A nanobody against ferrous iron transport protein A

The target is bacterial ferrous iron transport protein A, and the binder is a nanobody. Every structure and binding effect described here is predicted by computation, not measured.

Target sequence: MRKRHRQRGHPEESAEDTLPLTALRVGEAGTVRELRLHDHTIAQKLLALGVVPGVRVKVVQRFPVYVLQIGFTQIAIDHHLAKAVRVEPDTET

Starting nanobody: QVQLQESGGGLVQAGGSLRLSCAASGSTFSLRTMGWYRQAPGKQRELLASINSGGSTYYADSVKDRFTISRDNAKNTVYLQINSLKPEDTAVYYCNSQLDLRGGAAPVYWGQGTQVTVSS

This is the structural model for those sequences.
């Protein structure tokens, strides 16, 4: 029984062009589209640090934690939070 | 805001040693992950070592047998002992700081760097 053949719902047009931040390699960038977080306190912290929909982020480091460049600032973010940040990858990095 | 100031760089002969220091302002030092990086001309900045608030350390493979990171929370200072120096270690050395992440995010702060030059 293969569910891989179900394509009608579209990969849910909703997220066809977004990836988790953890899918970007060092030096790659994308535009934040969504924060898939249930915890409102953590989401407010990310927003306060500049991780907001429409903002461009660049991955500077993936280990031991993610480091992101946002404008002229850098933030560190753990792996689980990085997975929750959805981005549209840049096409001309 | 955290301000970081590196010191201890200079000119050294190959095979020599230096101890770099990074003094941090503020009262949250004991809660922070501190890191050491370097950047040689024409190259990207690279992580060398880090130490978290609990004392756990990470080292890049390129330096793990020659470099030692340590911290002194009473002095708000992180150190990098750099031994058996080679001309290839010539670079500006930077420290950085962030609050330890516990499923979260924090701003990263950088020092202005200290030059290390290794002559043959």
């Amino acid at each position: 029984m293969r569910k891989r053949h179900r394509q009608r719902g579209h990969p849910e047009e909703s997220a066809e062009d977004t990836l988790p931040l953890t899918a970007l390699r060092v030096g790659e960038a994308g535009t934040v589209r969504e924060l898939r977080l249930h915890d409102h306190t953590i989401a407010q912290k990310l927003l306060a640090l500049g991780v907001v929909p429409g903002v461009r982020v660049k991955v500077v480091q993936r280990f031991p934690v993610y480091v992101l460049q946002i404008g002229f600032t850098q933030i560190a973010i753990d792996h689980h939070l990085a997975k929750a940040v959805r981005v549209e990858p840049d096409t001309e990095t | 805001q955290v301000q970081l100031q590196e010191s201890g760089g200079g000119l050294v002969q190959a095979g020599g040693s230096l101890r770099l220091s990074c003094a941090a302002s503020g009262s949250t030092f004991s809660l922070r992950t501190m890191g050491w990086y370097r950047q040689a001309p024409g190259k990207q900045r690279e992580l060398l070592a880090s130490i978290n608030s609990g004392g756990s350390t990470y080292y890049a493979d390129s330096v793990k047998d020659r470099f030692t990171i340590s911290r002194d929370n009473a002095k708000n200072t992180v150190y990098l002992q750099i031994n058996s120096l080679k001309p290839e270690d010539t670079a500006v050395y930077y420290c950085n700081s962030q609050l330890d992440l516990r499923g979260g995010a924090a701003p990263v702060y950088w020092g202005q760097g200290t030059q290390v030059t290794v002559s043959s």

Residues are numbered sequentially along each chain, not by an antibody scheme.

The starting design lays CDR3 along a target strand and the loop after it. Binder Val108, Ala106 and Gly104 form backbone-to-backbone hydrogen bonds with target Gln74, Ala76 and Asp78, respectively, while binder Leu101 rests on target Val65, Ala76, Ile77 and Asp78. In CDR2, Tyr58 meets target Phe63. Framework residues Tyr37 and Trp110 hydrogen-bond to target Gln61 and Gln74.

Each mutant is made from the best design so far, called the reference, and compared with it. Replacements are always in the binder.

1. Problem: What does P107H, in CDR3, do to the starting design? Solution: The calculation disfavors it. Pro107 lies against Leu49 in a target helix, and histidine keeps that contact while adding target Ile75. The added contact does not explain the decline, though a polar ring may suit these hydrocarbon neighbors poorly.

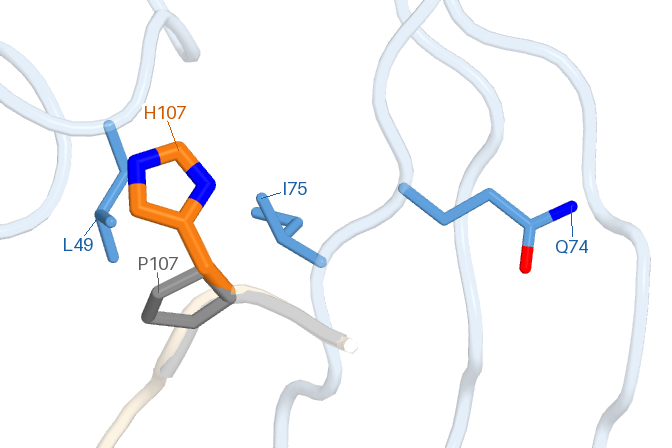
P107H near target Leu49, Gln74 and Ile75, with the old side chain gray, the new one orange and target residues blue, as in all close-ups. Only one of the repeated predictions is pictured each time, with dashes for its possible hydrogen bonds; a bond that most other predictions lack is treated as absent in the text.

2. Problem: How does the CDR3 replacement A105Y fare? Solution: It is strongly disfavored. Ala105 sets its methyl group against target Ile77, whereas the tyrosine mutant cannot be placed reliably on the target. A large ring probably does not fit here.

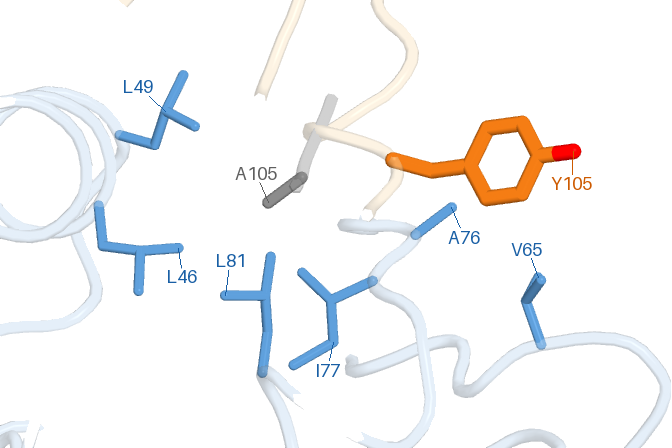
A105Y with target Leu46, Leu49, Val65, Ala76, Ile77 and Leu81.

3. Problem: What follows from G103L, also in CDR3? Solution: The mutant is predicted to bind more weakly. The Gly103 backbone hydrogen-bonds to target Asp78. Leucine loses that bond and only grazes target Ile42, Lys45 and Leu81, apparently a poor exchange.

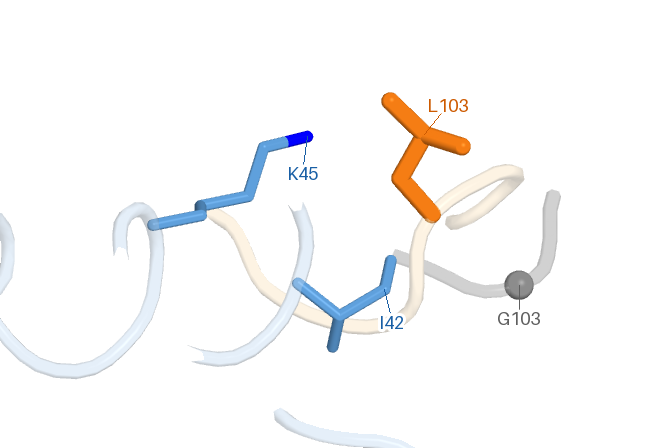
G103L near target Ile42 and Lys45, with the old binder superimposed on the new pose.

4. Problem: What happens with G104A, one position along? Solution: Predicted binding is much weaker. Gly104 hydrogen-bonds through its backbone to target Asp78, and with alanine no dependable binding arrangement emerges. The loop may need a backbone shape that glycine adopts easily, or lack room for even a methyl group.

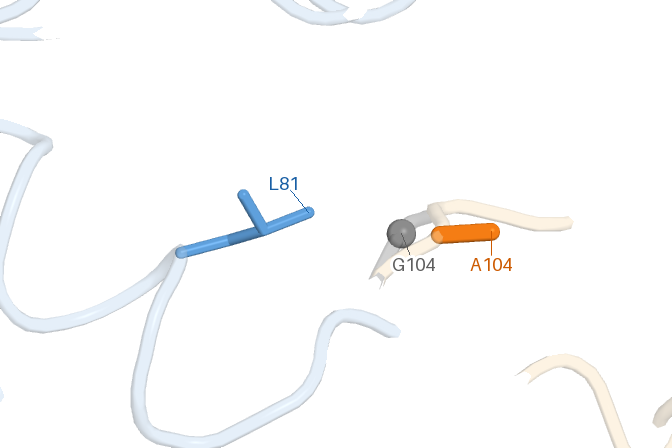
G104A beside target Leu81.

5. Problem: How does Q98V, near the start of CDR3, compare? Solution: This replacement is disfavored. Gln98 rests against target Ala76, which valine scarcely reaches, and binder Leu101 loses its own contact with Ala76. Valine is more hydrophobic but seems too short to cover this patch.

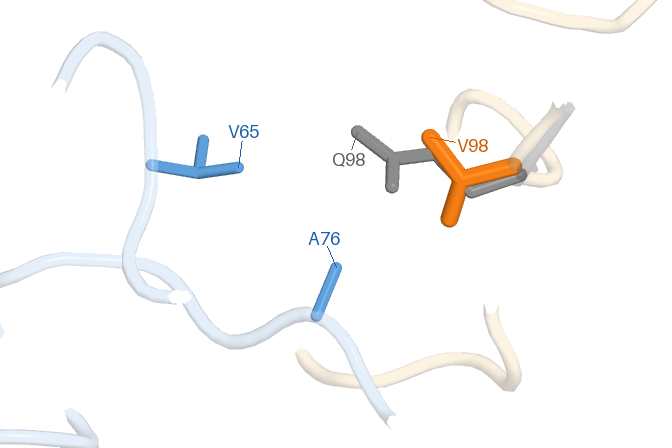
Q98V with target Val65 and Ala76.

6. Problem: What is the effect of R102N in CDR3? Solution: The mutant is predicted to bind more tightly and becomes the reference. Arg102 only brushes target Asp78, and asparagine makes no lasting contact. Binder Gly104 even loses a hydrogen bond to Asp78, though the backbone-to-backbone one remains. The contacts do not explain the gain.

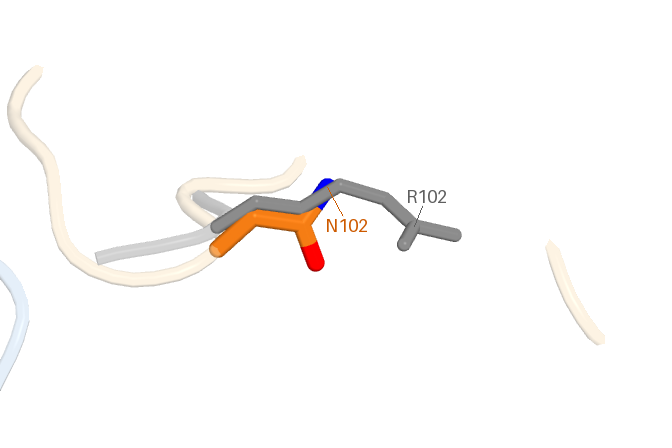
R102N, with no target residue close enough to be drawn.

7. Problem: With Asn102 in place, what does Y58G do in CDR2? Solution: The calculation strongly disfavors it. Tyr58 lies against Phe63 in a target loop, and without its side chain the nanobody's placement becomes uncertain. The contact between the aromatic residues probably anchors this side of the interface.

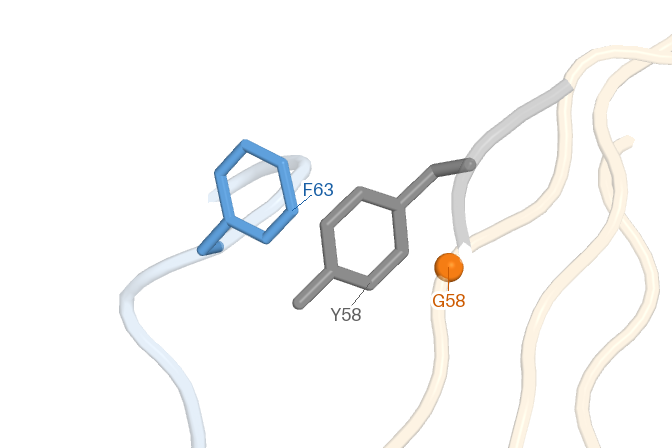
Y58G with target Phe63.

8. Problem: How does G104Y fare in CDR3? Solution: Much weaker binding is predicted. The reference pairs the Gly104 backbone with that of target Asp78, but the mutant yields no trustworthy complex. Since alanine and tyrosine both have this effect, the position appears to need glycine itself.

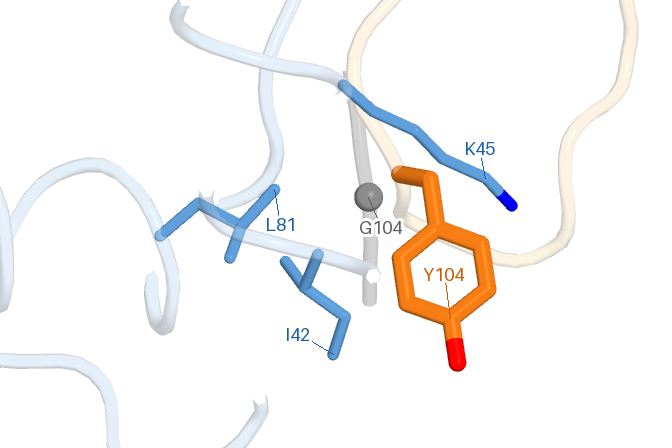
G104Y with target Ile42, Lys45 and Leu81.

9. Problem: What does the calculation make of P107D in CDR3? Solution: It is heavily disfavored. Proline sits against target Leu49, while aspartate leaves the binding arrangement unresolved. Its short side chain would hold a negative charge close to a hydrophobic surface, a plausible cause.

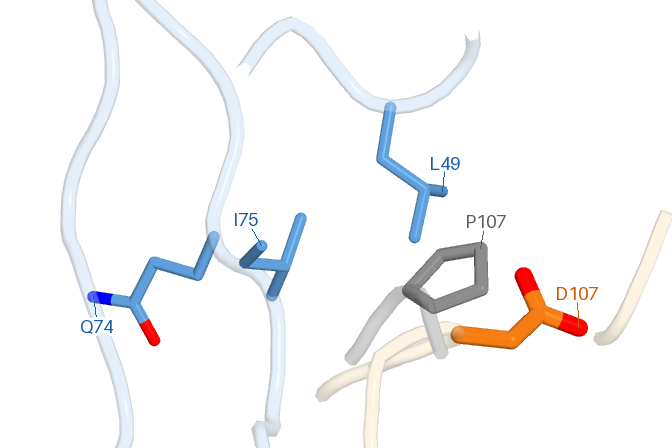
P107D near target Leu49, Gln74 and Ile75, with the mutant superimposed on the earlier design's pose.

10. Problem: What comes of Y58W in CDR2? Solution: The mutant is predicted to bind more weakly. Tryptophan meets target Phe63 just as tyrosine does, so the contacts offer no clear reason. The larger double ring may sit less comfortably there.

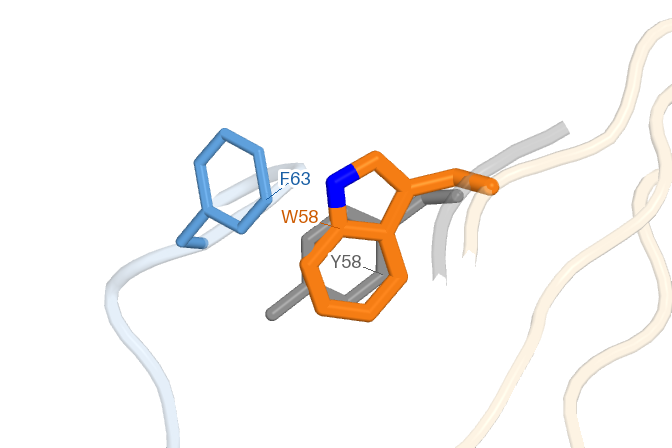
Y58W with target Phe63.

11. Problem: How does V108I, late in CDR3, compare? Solution: The calculation favors it, and Ile108 joins Asn102 in the reference. Both valine and isoleucine touch target Val67, Gln74, Ile75 and Ala76 and form the backbone hydrogen bond with Gln74. Isoleucine's extra carbon may fill the same space more completely, while its branched shape still suits a strand.

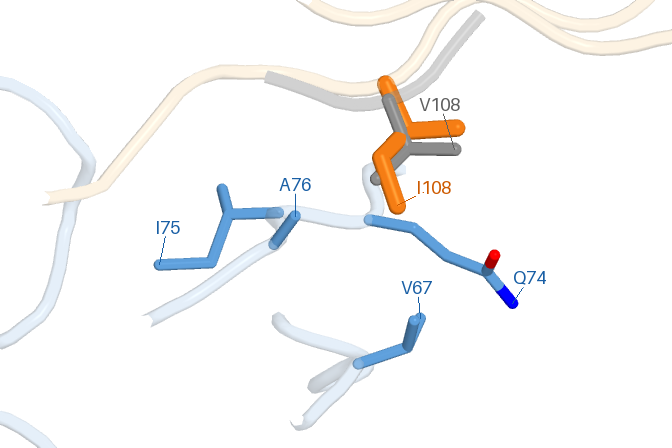
V108I with target Val67, Gln74, Ile75 and Ala76.

12. Problem: What does P107R do in CDR3? Solution: Predicted binding is about unchanged, so proline stays. Arginine trades the firm contact with target Leu49 for glancing ones with Leu49, Thr73, Gln74 and Ile75. Its long, flexible chain may carry the charge clear of the hydrophobic surface, whereas histidine and aspartate hold their polar groups close.

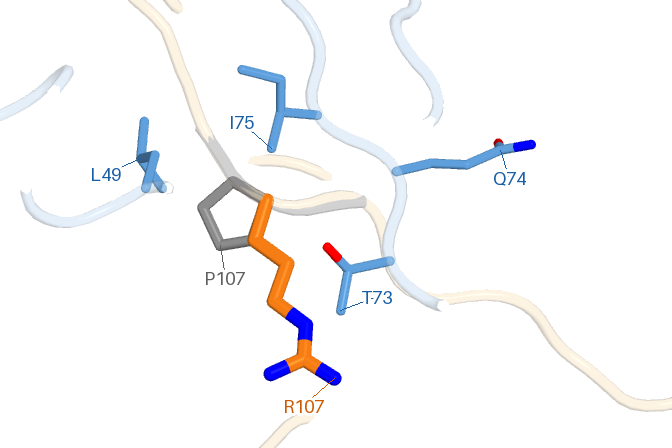
P107R with target Leu49, Thr73, Gln74 and Ile75.

13. Problem: What follows from Q98F in CDR3? Solution: The mutant is predicted to bind much more tightly, and Phe98 is carried forward. Glutamine rests on target Ala76, while phenylalanine covers both Ala76 and Val65. Taken with the valine result, this suggests that the patch rewards a hydrophobic side chain with enough reach.

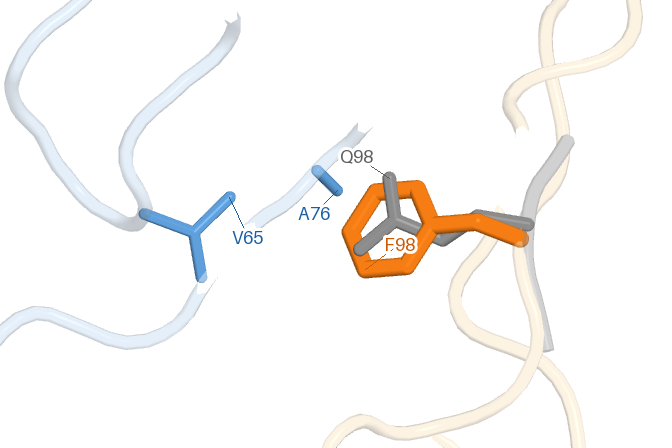
Q98F with target Val65 and Ala76.

14. Problem: What does Y58G do now that the reference also carries Phe98 and Ile108? Solution: It is again strongly disfavored. Tyr58 now lies against target Phe63 and Pro64, and glycine keeps hold of neither. The changes in CDR3 evidently cannot make up for the missing CDR2 ring.

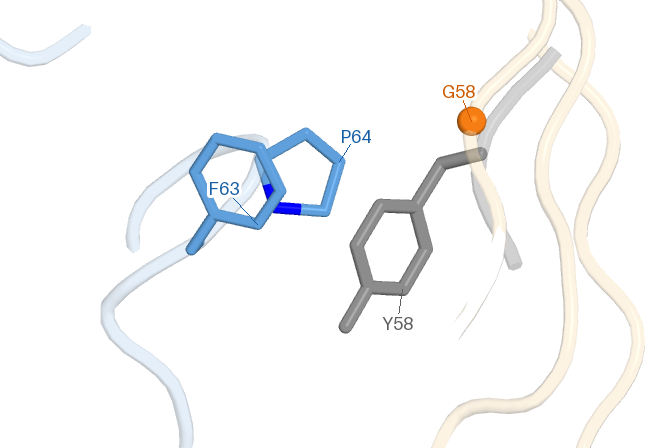
Y58G with target Phe63 and Pro64.

15. Problem: How does I108Y fare in CDR3? Solution: The calculation predicts much weaker binding. Tyrosine retains isoleucine's contacts and backbone bond and adds a hydrogen bond to target Gln61. Elsewhere, however, binder Tyr58 loses target Pro64 and binder Leu101 loses target Val65. The bulky ring probably shifts the interface, costing more than its new bond returns.

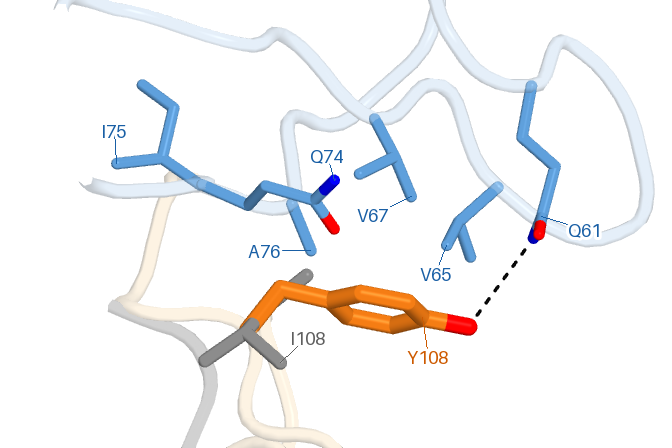
I108Y with target Gln61, Val65, Val67, Gln74, Ile75 and Ala76.

16. Problem: What is the effect of Y58F in CDR2? Solution: The calculation shows no real preference, and tyrosine is kept. Either side chain lies against target Phe63 and Pro64. The six-membered ring therefore seems to do the work, with little help from the hydroxyl.

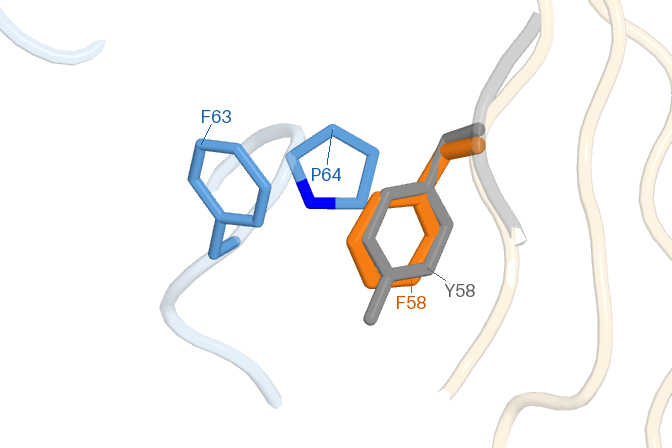
Y58F with target Phe63 and Pro64.

17. Problem: What happens with N102H in CDR3? Solution: Predicted binding stays about level, so asparagine remains. In the current reference Asn102 skims target Asp78, while histidine has no persistent contact. The earlier gain here may owe more to removing arginine than to anything particular about asparagine.

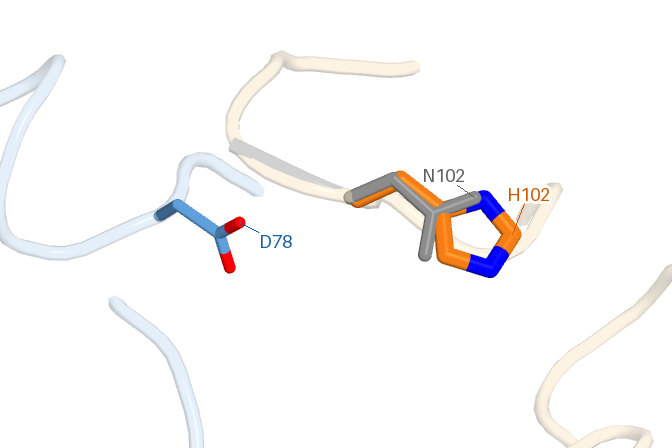
N102H with target Asp78.

The best design overall combines R102N, V108I and Q98F. It is predicted to bind much more tightly than the starting design, and its interface is modelled with confidence.

Final nanobody: QVQLQESGGGLVQAGGSLRLSCAASGSTFSLRTMGWYRQAPGKQRELLASINSGGSTYYADSVKDRFTISRDNAKNTVYLQINSLKPEDTAVYYCNSFLDLNGGAAPIYWGQGTQVTVSS

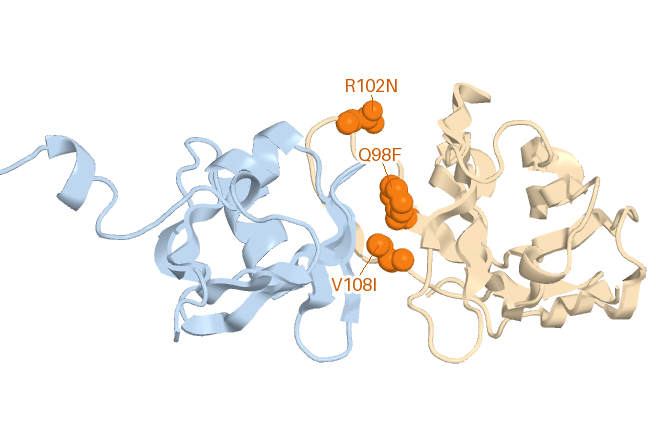
The whole final complex, with the target pale blue, the binder pale orange and the side chains that differ from the start as orange spheres.

For this target, the predictions favor a CDR3 whose backbone pairs with target Gln74, Ala76 and Asp78, with well-fitted hydrophobic side chains around it. Phenylalanine at binder position 98 covers target Val65 and Ala76, and isoleucine at 108 lies over target Val67 and the Gln74 to Ala76 stretch. In CDR2, tyrosine or phenylalanine at 58 suits target Phe63 and Pro64. Binder Leu101, Ala106, Tyr37 and Trp110 also contribute contacts, but were not varied.

The predictions also favor keeping the binder's loop compact, with glycine at 103 and 104 and alanine at 105. Position 107 accepts proline or arginine, and 102 does better with asparagine than arginine, with histidine about equal to asparagine. They advise against a side chain at 104, leucine at 103, tyrosine at 105 or 108, histidine or aspartate at 107, valine at 98, and glycine or tryptophan at 58.